Scientist: What are the two sequences?

Colleague: The target is an archaeal HEPN domain-containing protein: MRYEPKENALQRIKDAGEFIDSAEDNLAKGRFKAAIMNAGDAVIAANDAFTVFFIEEKASSDHSEAIAIHKKAGMKINENRLVILKDALDERHLYGYRPVQASKNTAEKDVANAKKFVKWVEEKIK

The starting design is a 64-residue minibinder: NDDDDEGGEDDEERRRLGARIDRVIDRLQPLLDEAFASGDPEAVEILESLIEAASDLLNAVMRR

Computed backbone of the complex, before any changes:
Amino acid sequence: MRYEPKENALQRIKDAGEFIDSAEDNLAKGRFKAAIMNAGDAVIAANDAFTVFFIEEKASSDHSEAIAIHKKAGMKINENRLVILKDALDERHLYGYRPVQASKNTAEKDVANAKKFVKWVEEKIK
Amino acid sequence: NDDDDEGGEDDEERRRLGARIDRVIDRLQPLLDEAFASGDPEAVEILESLIEAASDLLNAVMRR
Repeated sequence: MRYEPKENALQRIKDAGEFIDSAEDNLAKGRFKAAIMNAGDAVIAANDAFTVFFIEEKASSDHSEAIAIHKKAGMKINENRLVILKDALDERHLYGYRPVQASKNTAEKDVANAKKFVKWVEEKIK
Repeated sequence: NDDDDEGGEDDEERRRLGARIDRVIDRLQPLLDEAFASGDPEAVEILESLIEAASDLLNAVMRR
């Protein structure tokens, strides 16, 4: 885990929004694996924004660390999105490092979930 | 092998089922938020398990 000052959260949530835009473009063009990867990157950036904002910490690069630190930050507000975070990280891993094809339905679900997560973080760090 | 052209009616049934599962998740989430707010750790654990199971089901449906 790494210290990061709270004010960085605003840039990190903007980065998440950029990844959402990229995910939607790739989805519309039928690039389903790329859309899933962008959706995962959006969730990672938004999670960093969330944890940086509430506890000035972020995960280094480990999925289990990202989940643990999300839980820690969520205790500050008695609210979290652990399940959607875990799913997004698992989906990104499944499609990012293996020679498997992604369906349109899976990509649509992953992008929709990423949008929900980013919107939830945006609402919490206002 | 065109994912867009994959069995239209079966794909639409999967999408409809997926949408129903997603609505279940959406309905469970506010209950989890309330359980956290009220300090009910047993309810939190159960609701997290239900949401995780529904998410796993959604993934299984959408991968088909």

Scientist: Where do they meet?

Colleague: The binder's first helix runs past the target's Asn105, Glu108 and Lys116 to a loop spanning Asn78 to Arg81. Its second helix faces the target's Val83, Asp87, Glu91 and Lys109. Every structure and binding effect here comes from a computer prediction, not a measurement.

Scientist: The first trial is E6D/A37R/E48L. What happens?

Colleague: Predicted binding is improved, and these edits carry forward. Binder position 6, in a loop, makes no lasting contact, and 37 only grazes the target's Asn78 with either side chain. Leu48, in the second helix, may suit the target's nearby Val83 better than a charged glutamate, but it hardly touches. The binder's Arg15 even loses its hydrogen bond to the target's Asn105, so the contacts leave the gain unexplained.

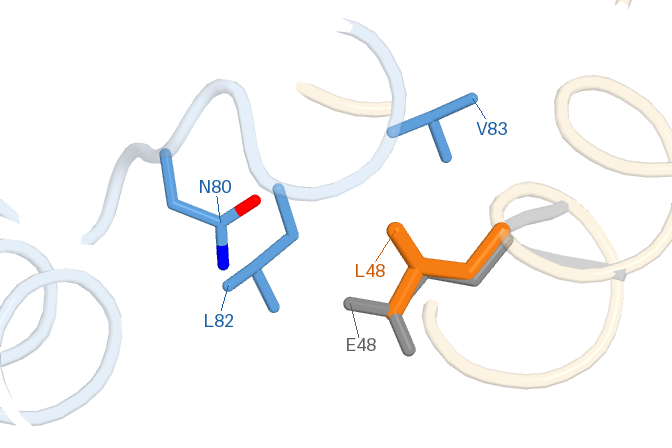
E48L beside the target's Asn80, Leu82 and Val83, with the old side chain gray, the new one orange and target residues blue. Only one of the repeated predictions is pictured each time, with dashes for its possible hydrogen bonds; only those that persist from model to model count as bonds in the text.

Scientist: And D11N/R15K/D33N, in the first helix?

Colleague: That is predicted to be deleterious. Asn11 keeps the hydrogen bond to the target's Asn105, while Lys15 trades packing there for a salt bridge with Glu108. Neutralizing the binder's Asp33 removes a like charge beside the target's Glu79 but sacrifices a salt bridge with Arg81, which may matter more.

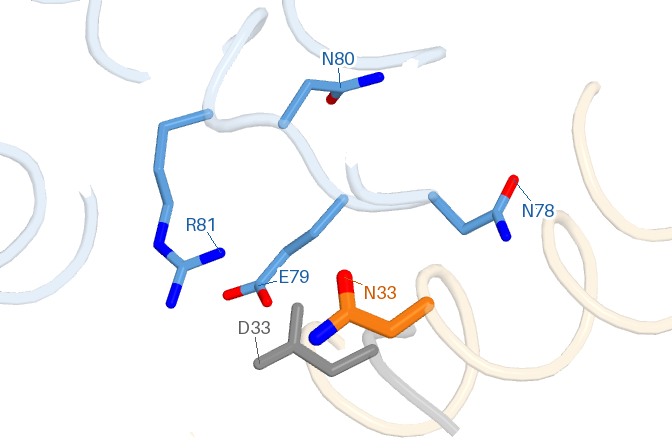
D33N with the target's Glu79 and Arg81.

Scientist: What about D33K/M62L?

Colleague: The model finds it far less likely to bind and cannot place it reliably. Lysine could complement the target's Glu79, but would face a like charge in Arg81. In the second helix, the binder's Met62 had rested on the target's Asn105, with backbone hydrogen bonds to Ser103 and Thr106, and branched leucine may fit differently.

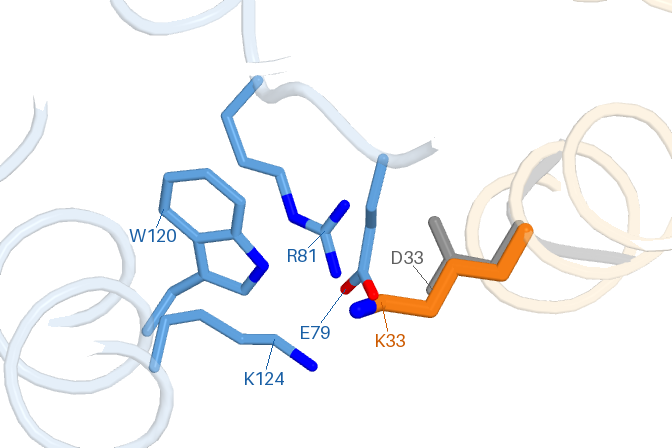
D33K overlaid on the earlier pose, near the target's Glu79 and Arg81.

Scientist: How does D26Y/S55K fare?

Colleague: Predicted binding is sharply reduced, with no dependable pose. Tyrosine cannot replace the salt bridge from the binder's Asp26 to the target's Lys116. Ser55, in the second helix, only brushed the target's Val83 and Asp87, and lysine may bring charge too close to the valine.

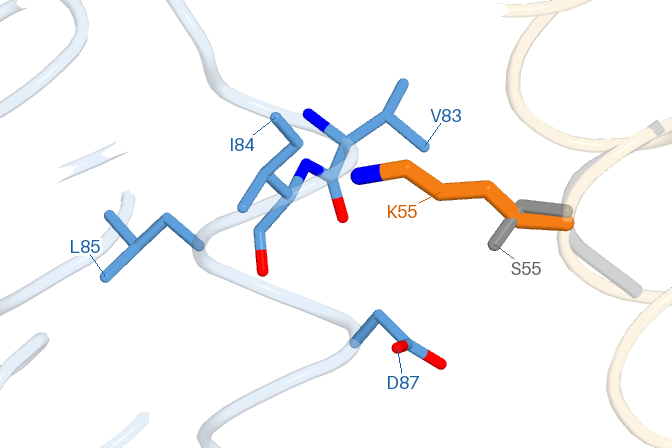
S55K overlaid on the earlier pose, near the target's Val83, Ile84 and Asp87.

Scientist: Next is D11G/F36V/R63Y.

Colleague: Those edits are predicted to be strongly deleterious, and the pose becomes uncertain. They remove the binder side chains that hydrogen-bonded to the target's Asn105, lay against Asn78 and Glu79, and paired with Glu91, respectively. Glycine and valine also tend to weaken helices.

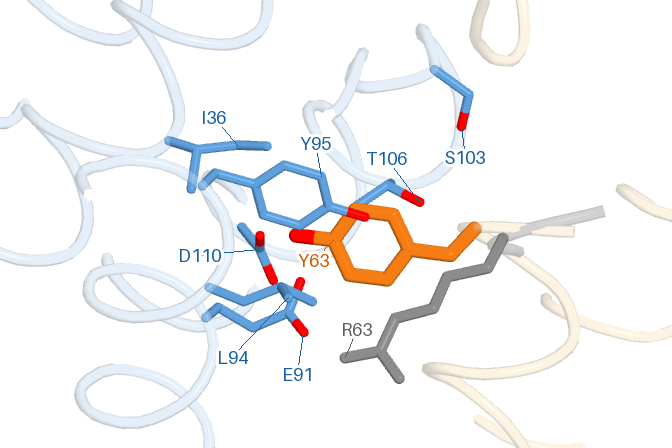
R63Y overlaid on the earlier pose, near the target's Glu91, Tyr95 and Thr106.

Scientist: What does Q29E/F36L/I51W do?

Colleague: It is much less likely to bind, by the model, which settles on no clear arrangement. The binder's Gln29 had leaned on the target's Arg81, Phe36 on Asn78 and Glu79, and Ile51 on Val83. Glutamate looks compatible with arginine, but leucine may fall short of the loop, and tryptophan may crowd the valine.

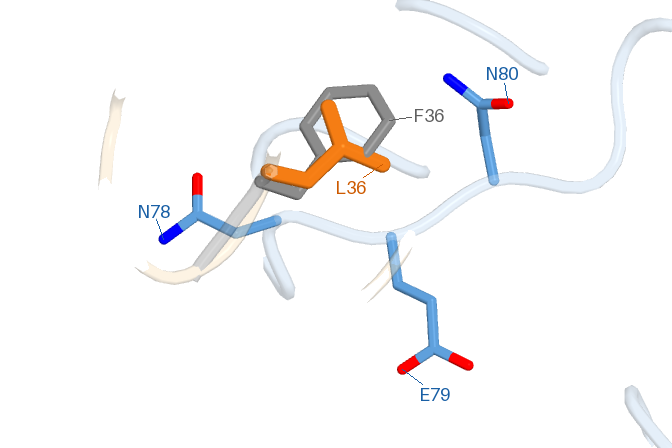
F36L overlaid on the earlier pose, near the target's Asn78 and Glu79.

Scientist: And D22W/N59Y, one in each helix?

Colleague: Predicted binding is greatly reduced, without a trustworthy pose. The binder's Asp22 had a salt bridge with the target's Lys116, and Asn59 hydrogen-bonded to Asp87 and Lys109. A small amide can donate to one and accept from the other, which a bulky ring probably cannot reproduce.

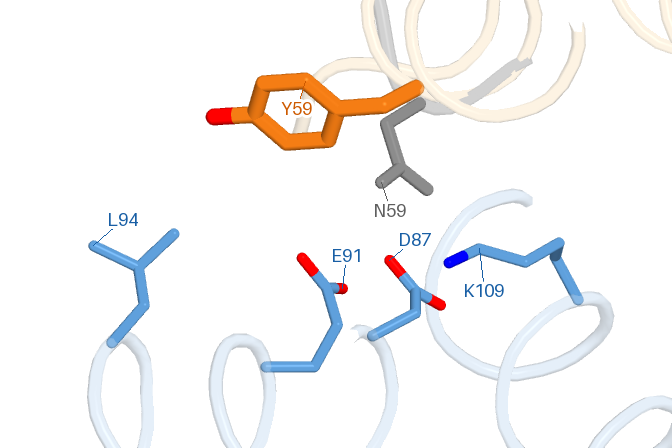
N59Y overlaid on the earlier pose, near the target's Asp87 and Lys109.

Scientist: What about F36L/L48A?

Colleague: The pair is predicted to be highly deleterious, leaving the binder's placement unresolved. Both side chains shrink: Phe36 had covered the target's Asn78 and Glu79, and Leu48 had skimmed Asn80 and Val83. Together the edits may leave too little surface against this loop.

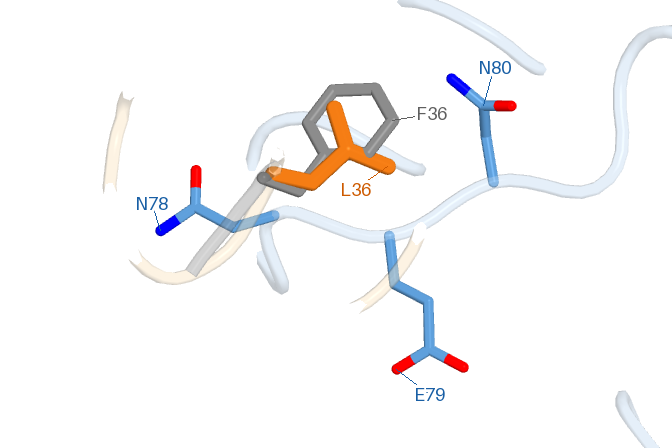
F36L overlaid on the earlier pose, beside the target's Asn78 to Asn80.

Scientist: And F36M/I51L?

Colleague: This variant is more likely to bind, by the model, and becomes the best design so far. Met36 takes over the packing on the target's Asn78 and Glu79, Leu51 stays against Val83, and the binder's Arg15 regains its hydrogen bond to Asn105. Long, flexible methionine may mold to the loop, though neither edit can be credited alone.

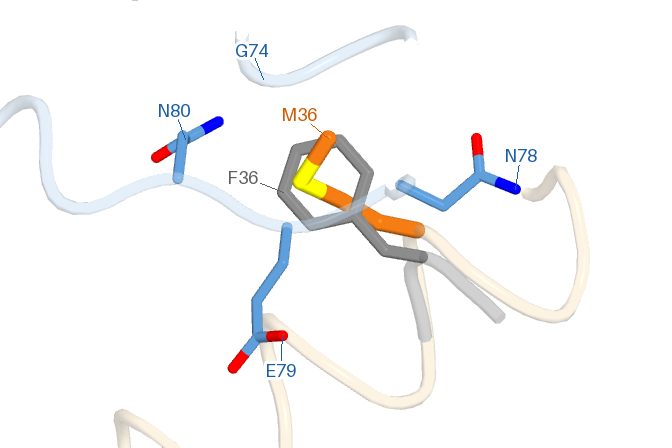
F36M with the target's Gly74, Asn78 and Glu79.

Scientist: How about R15W/E52D/S55L?

Colleague: Predicted binding is reduced. Leu55 gains packing on the target's Val83, Ile84 and Asp87, and the binder's Met62 settles against Lys109. But Trp15 gives up the hydrogen bond to Asn105 and the salt bridge with Glu108, while shorter Asp52, in the second helix, loses the salt bridge with Lys86. Those polar losses may outweigh the packing.

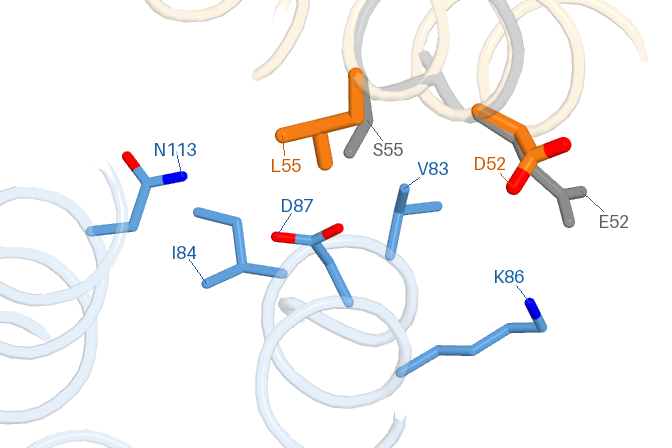
S55L and E52D with the target's Val83, Ile84, Lys86 and Asp87.

Scientist: What comes of D22F/L58H?

Colleague: The model rates it less likely to bind. Phe22 lies against the target's Ala112 and Lys116 but forfeits the salt bridge. His58, in the second helix, still rests on the target's Lys109, now joined by Met62. The lost charge pairing may be costly, or histidine may suit lysine's hydrocarbon stem less than leucine does.

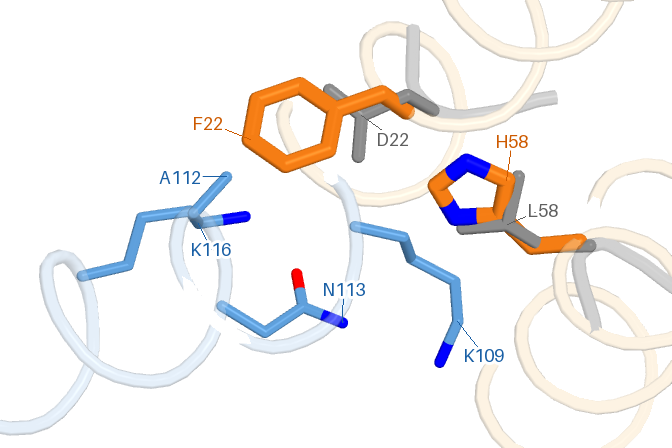
D22F and L58H with the target's Lys109, Ala112 and Lys116.

Scientist: Next, M36E/L51A.

Colleague: These are predicted to be severely deleterious, and no reliable pose emerges. Glu36 would put an acid where methionine touched the target's acidic Glu79, and Ala51 is probably too short to cover Val83 as leucine did.

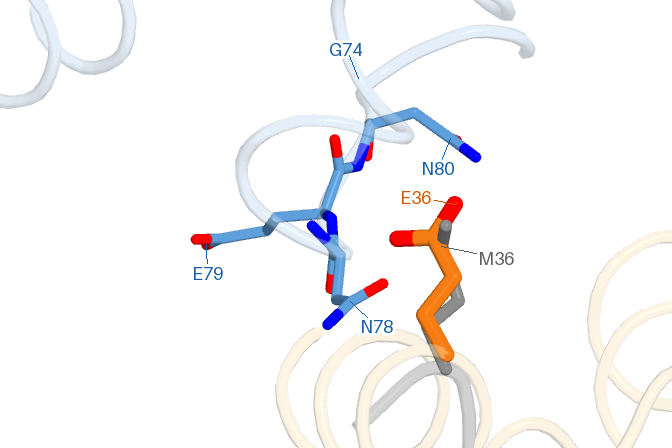
M36E overlaid on the earlier pose, near the target's Asn78 and Glu79.

Scientist: And R14F/Q29K/E52D?

Colleague: Predicted binding is heavily reduced, with the pose in doubt. The binder's Arg14, in the first helix, only grazed the target's Asn105. Likelier causes are Lys29, which would bring positive charge to where glutamine met the target's Arg81, and Asp52, which shortens the acid that reached Lys86.

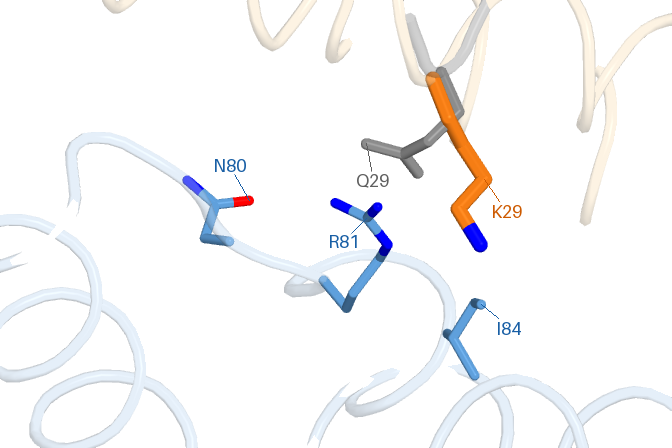
Q29K overlaid on the earlier pose, near the target's Arg81.

Scientist: What does Q29E/R63F give?

Colleague: A design far less likely to bind, by the model, and without a firm placement. The binder's Gln29 had packed on the target's Arg81, while Arg63 was only skimming Glu91, Tyr95 and Thr106. Those contacts don't explain so large a drop, but an acid facing Arg81 evidently guarantees nothing.

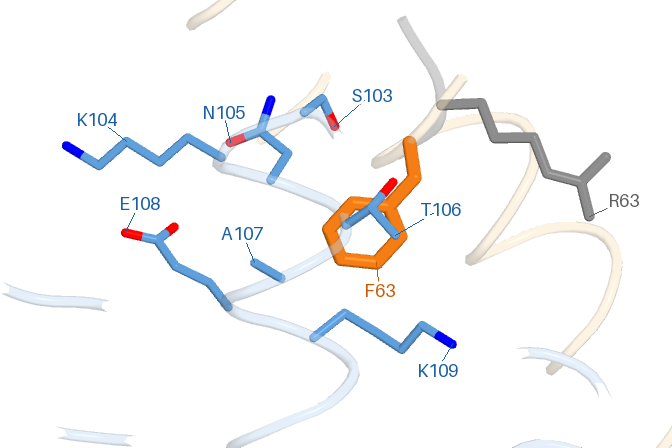
R63F overlaid on the earlier pose, near the target's Asn105, Thr106 and Lys109.

Scientist: And L51I/S55M?

Colleague: The edits are predicted to be beneficial, giving a new best design so far. The restored Ile51 keeps the contact with the target's Val83. Where serine hardly reached, Met55 lies across Val83, Ile84 and Asp87, and the binder's Glu52 now packs on Val83 too. Fuller cover of this hydrophobic patch is a plausible cause, although the two edits come together.

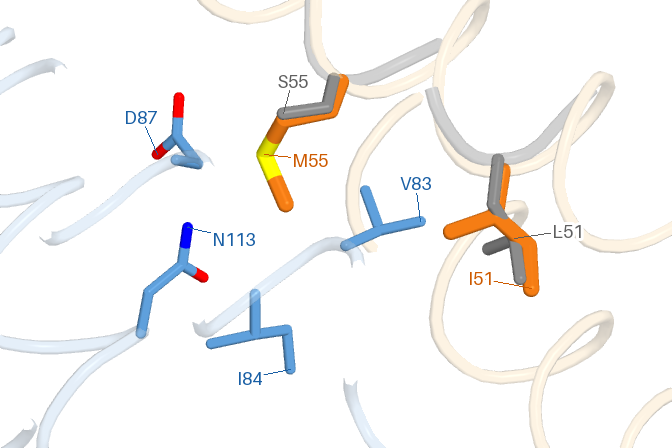
S55M and L51I with the target's Val83, Ile84 and Asp87.

Scientist: How does D33T/M36L/E52V turn out?

Colleague: Predicted binding is greatly reduced, and the model cannot position the binder with confidence. Thr33 lacks the charge to pair with the target's Arg81, Leu36 has less reach toward Asn78 and Glu79, and Val52 replaces a glutamate that lay on Val83. Threonine and valine may also unsettle their helices.

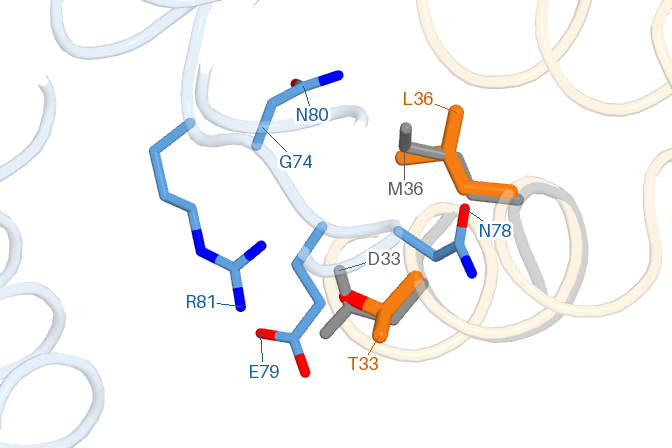
M36L and D33T overlaid on the earlier pose, near the target's Asn78, Glu79 and Arg81.

Scientist: What about D33N/M55Q?

Colleague: It is predicted to be strongly deleterious. Asn33 still touches the target's Glu79 but loses the salt bridge with Arg81. Polar Gln55 keeps Val83 and Asp87 but lets go of Ile84. The binder's Gln29 gains a hydrogen bond to the backbone of the target's Asn80, and Glu52 a salt bridge with Lys86, apparently without compensating.

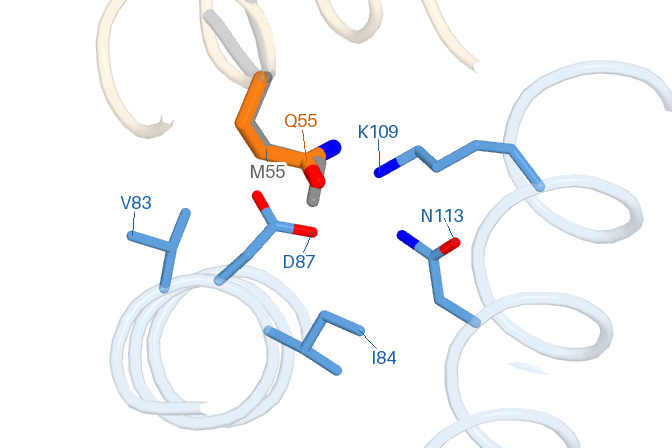
M55Q with the target's Val83, Ile84 and Asp87.

Scientist: And D33N/I51L/R63N?

Colleague: By the model, it is much less likely to bind. Asn33 and Asn63 hydrogen-bond to the target's Glu79 and Thr106, but their salt bridges with Arg81 and Glu91 are gone. Leu51 stays on the target's Val83, while Glu52 slips off it. Even with Gln29 bonding to the target's Asn80 backbone, neutral contacts seem a poor trade for the charged ones.

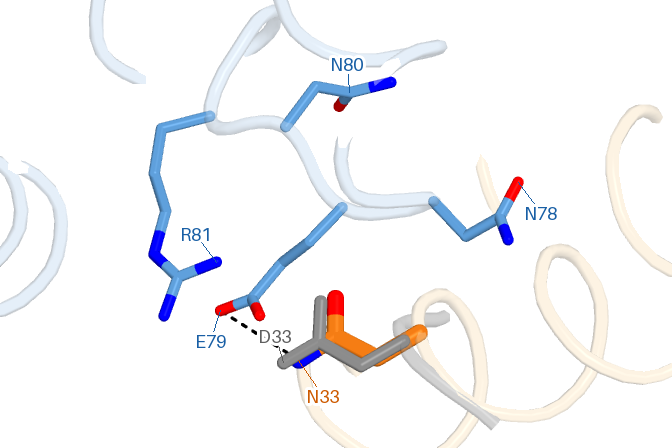
D33N with the target's Glu79, Asn80 and Arg81.

Scientist: Which design is best overall?

Colleague: The one from the L51I/S55M trial, which differs from the start by E6D/F36M/A37R/E48L/S55M. Its predicted binding is greatly improved over the start, its modelled interface is confident, and its Leu48 now packs on the target's Leu82. Its sequence is: NDDDDDGGEDDEERRRLGARIDRVIDRLQPLLDEAMRSGDPEAVEILLSLIEAAMDLLNAVMRR

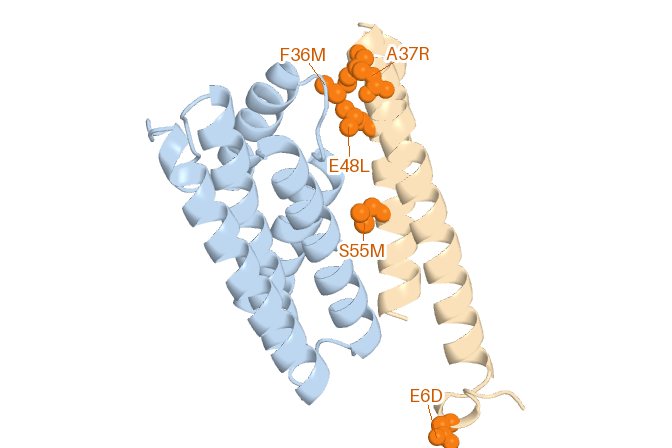
The final complex, with the target pale blue, the binder pale orange and side chains that differ from the start as orange spheres.

Scientist: So what does this target want from a binder?

Colleague: The predictions favor hydrophobic cover flanked by matched polar groups, though edits always come in combination, so individual roles are inferred. For packing, they favor leucine at binder position 48, isoleucine or leucine at 51 and methionine at 55, over the target's Leu82, Val83 and Ile84. Methionine at 36 suits the target's Asn78 and Glu79, while Leu58 and Met62 lie along Lys109.

Around these, they favor aspartates at binder positions 22 and 26 for the target's Lys116 and at 33 for Arg81, with Gln29 alongside. The binder's Asp11 and Arg15 serve the target's Asn105 and Glu108, Asn59 links Asp87 and Lys109, and Arg63 pairs with Glu91.

They disfavor swapping those polar residues for aromatic rings, putting a charge at 29 or 55, shortening Glu52, shrinking 48 or 51 to alanine, and placing leucine, valine or glutamate at 36. Every variant that replaces Asp33 is also predicted to bind less well, despite that residue's closeness to the target's acidic Glu79.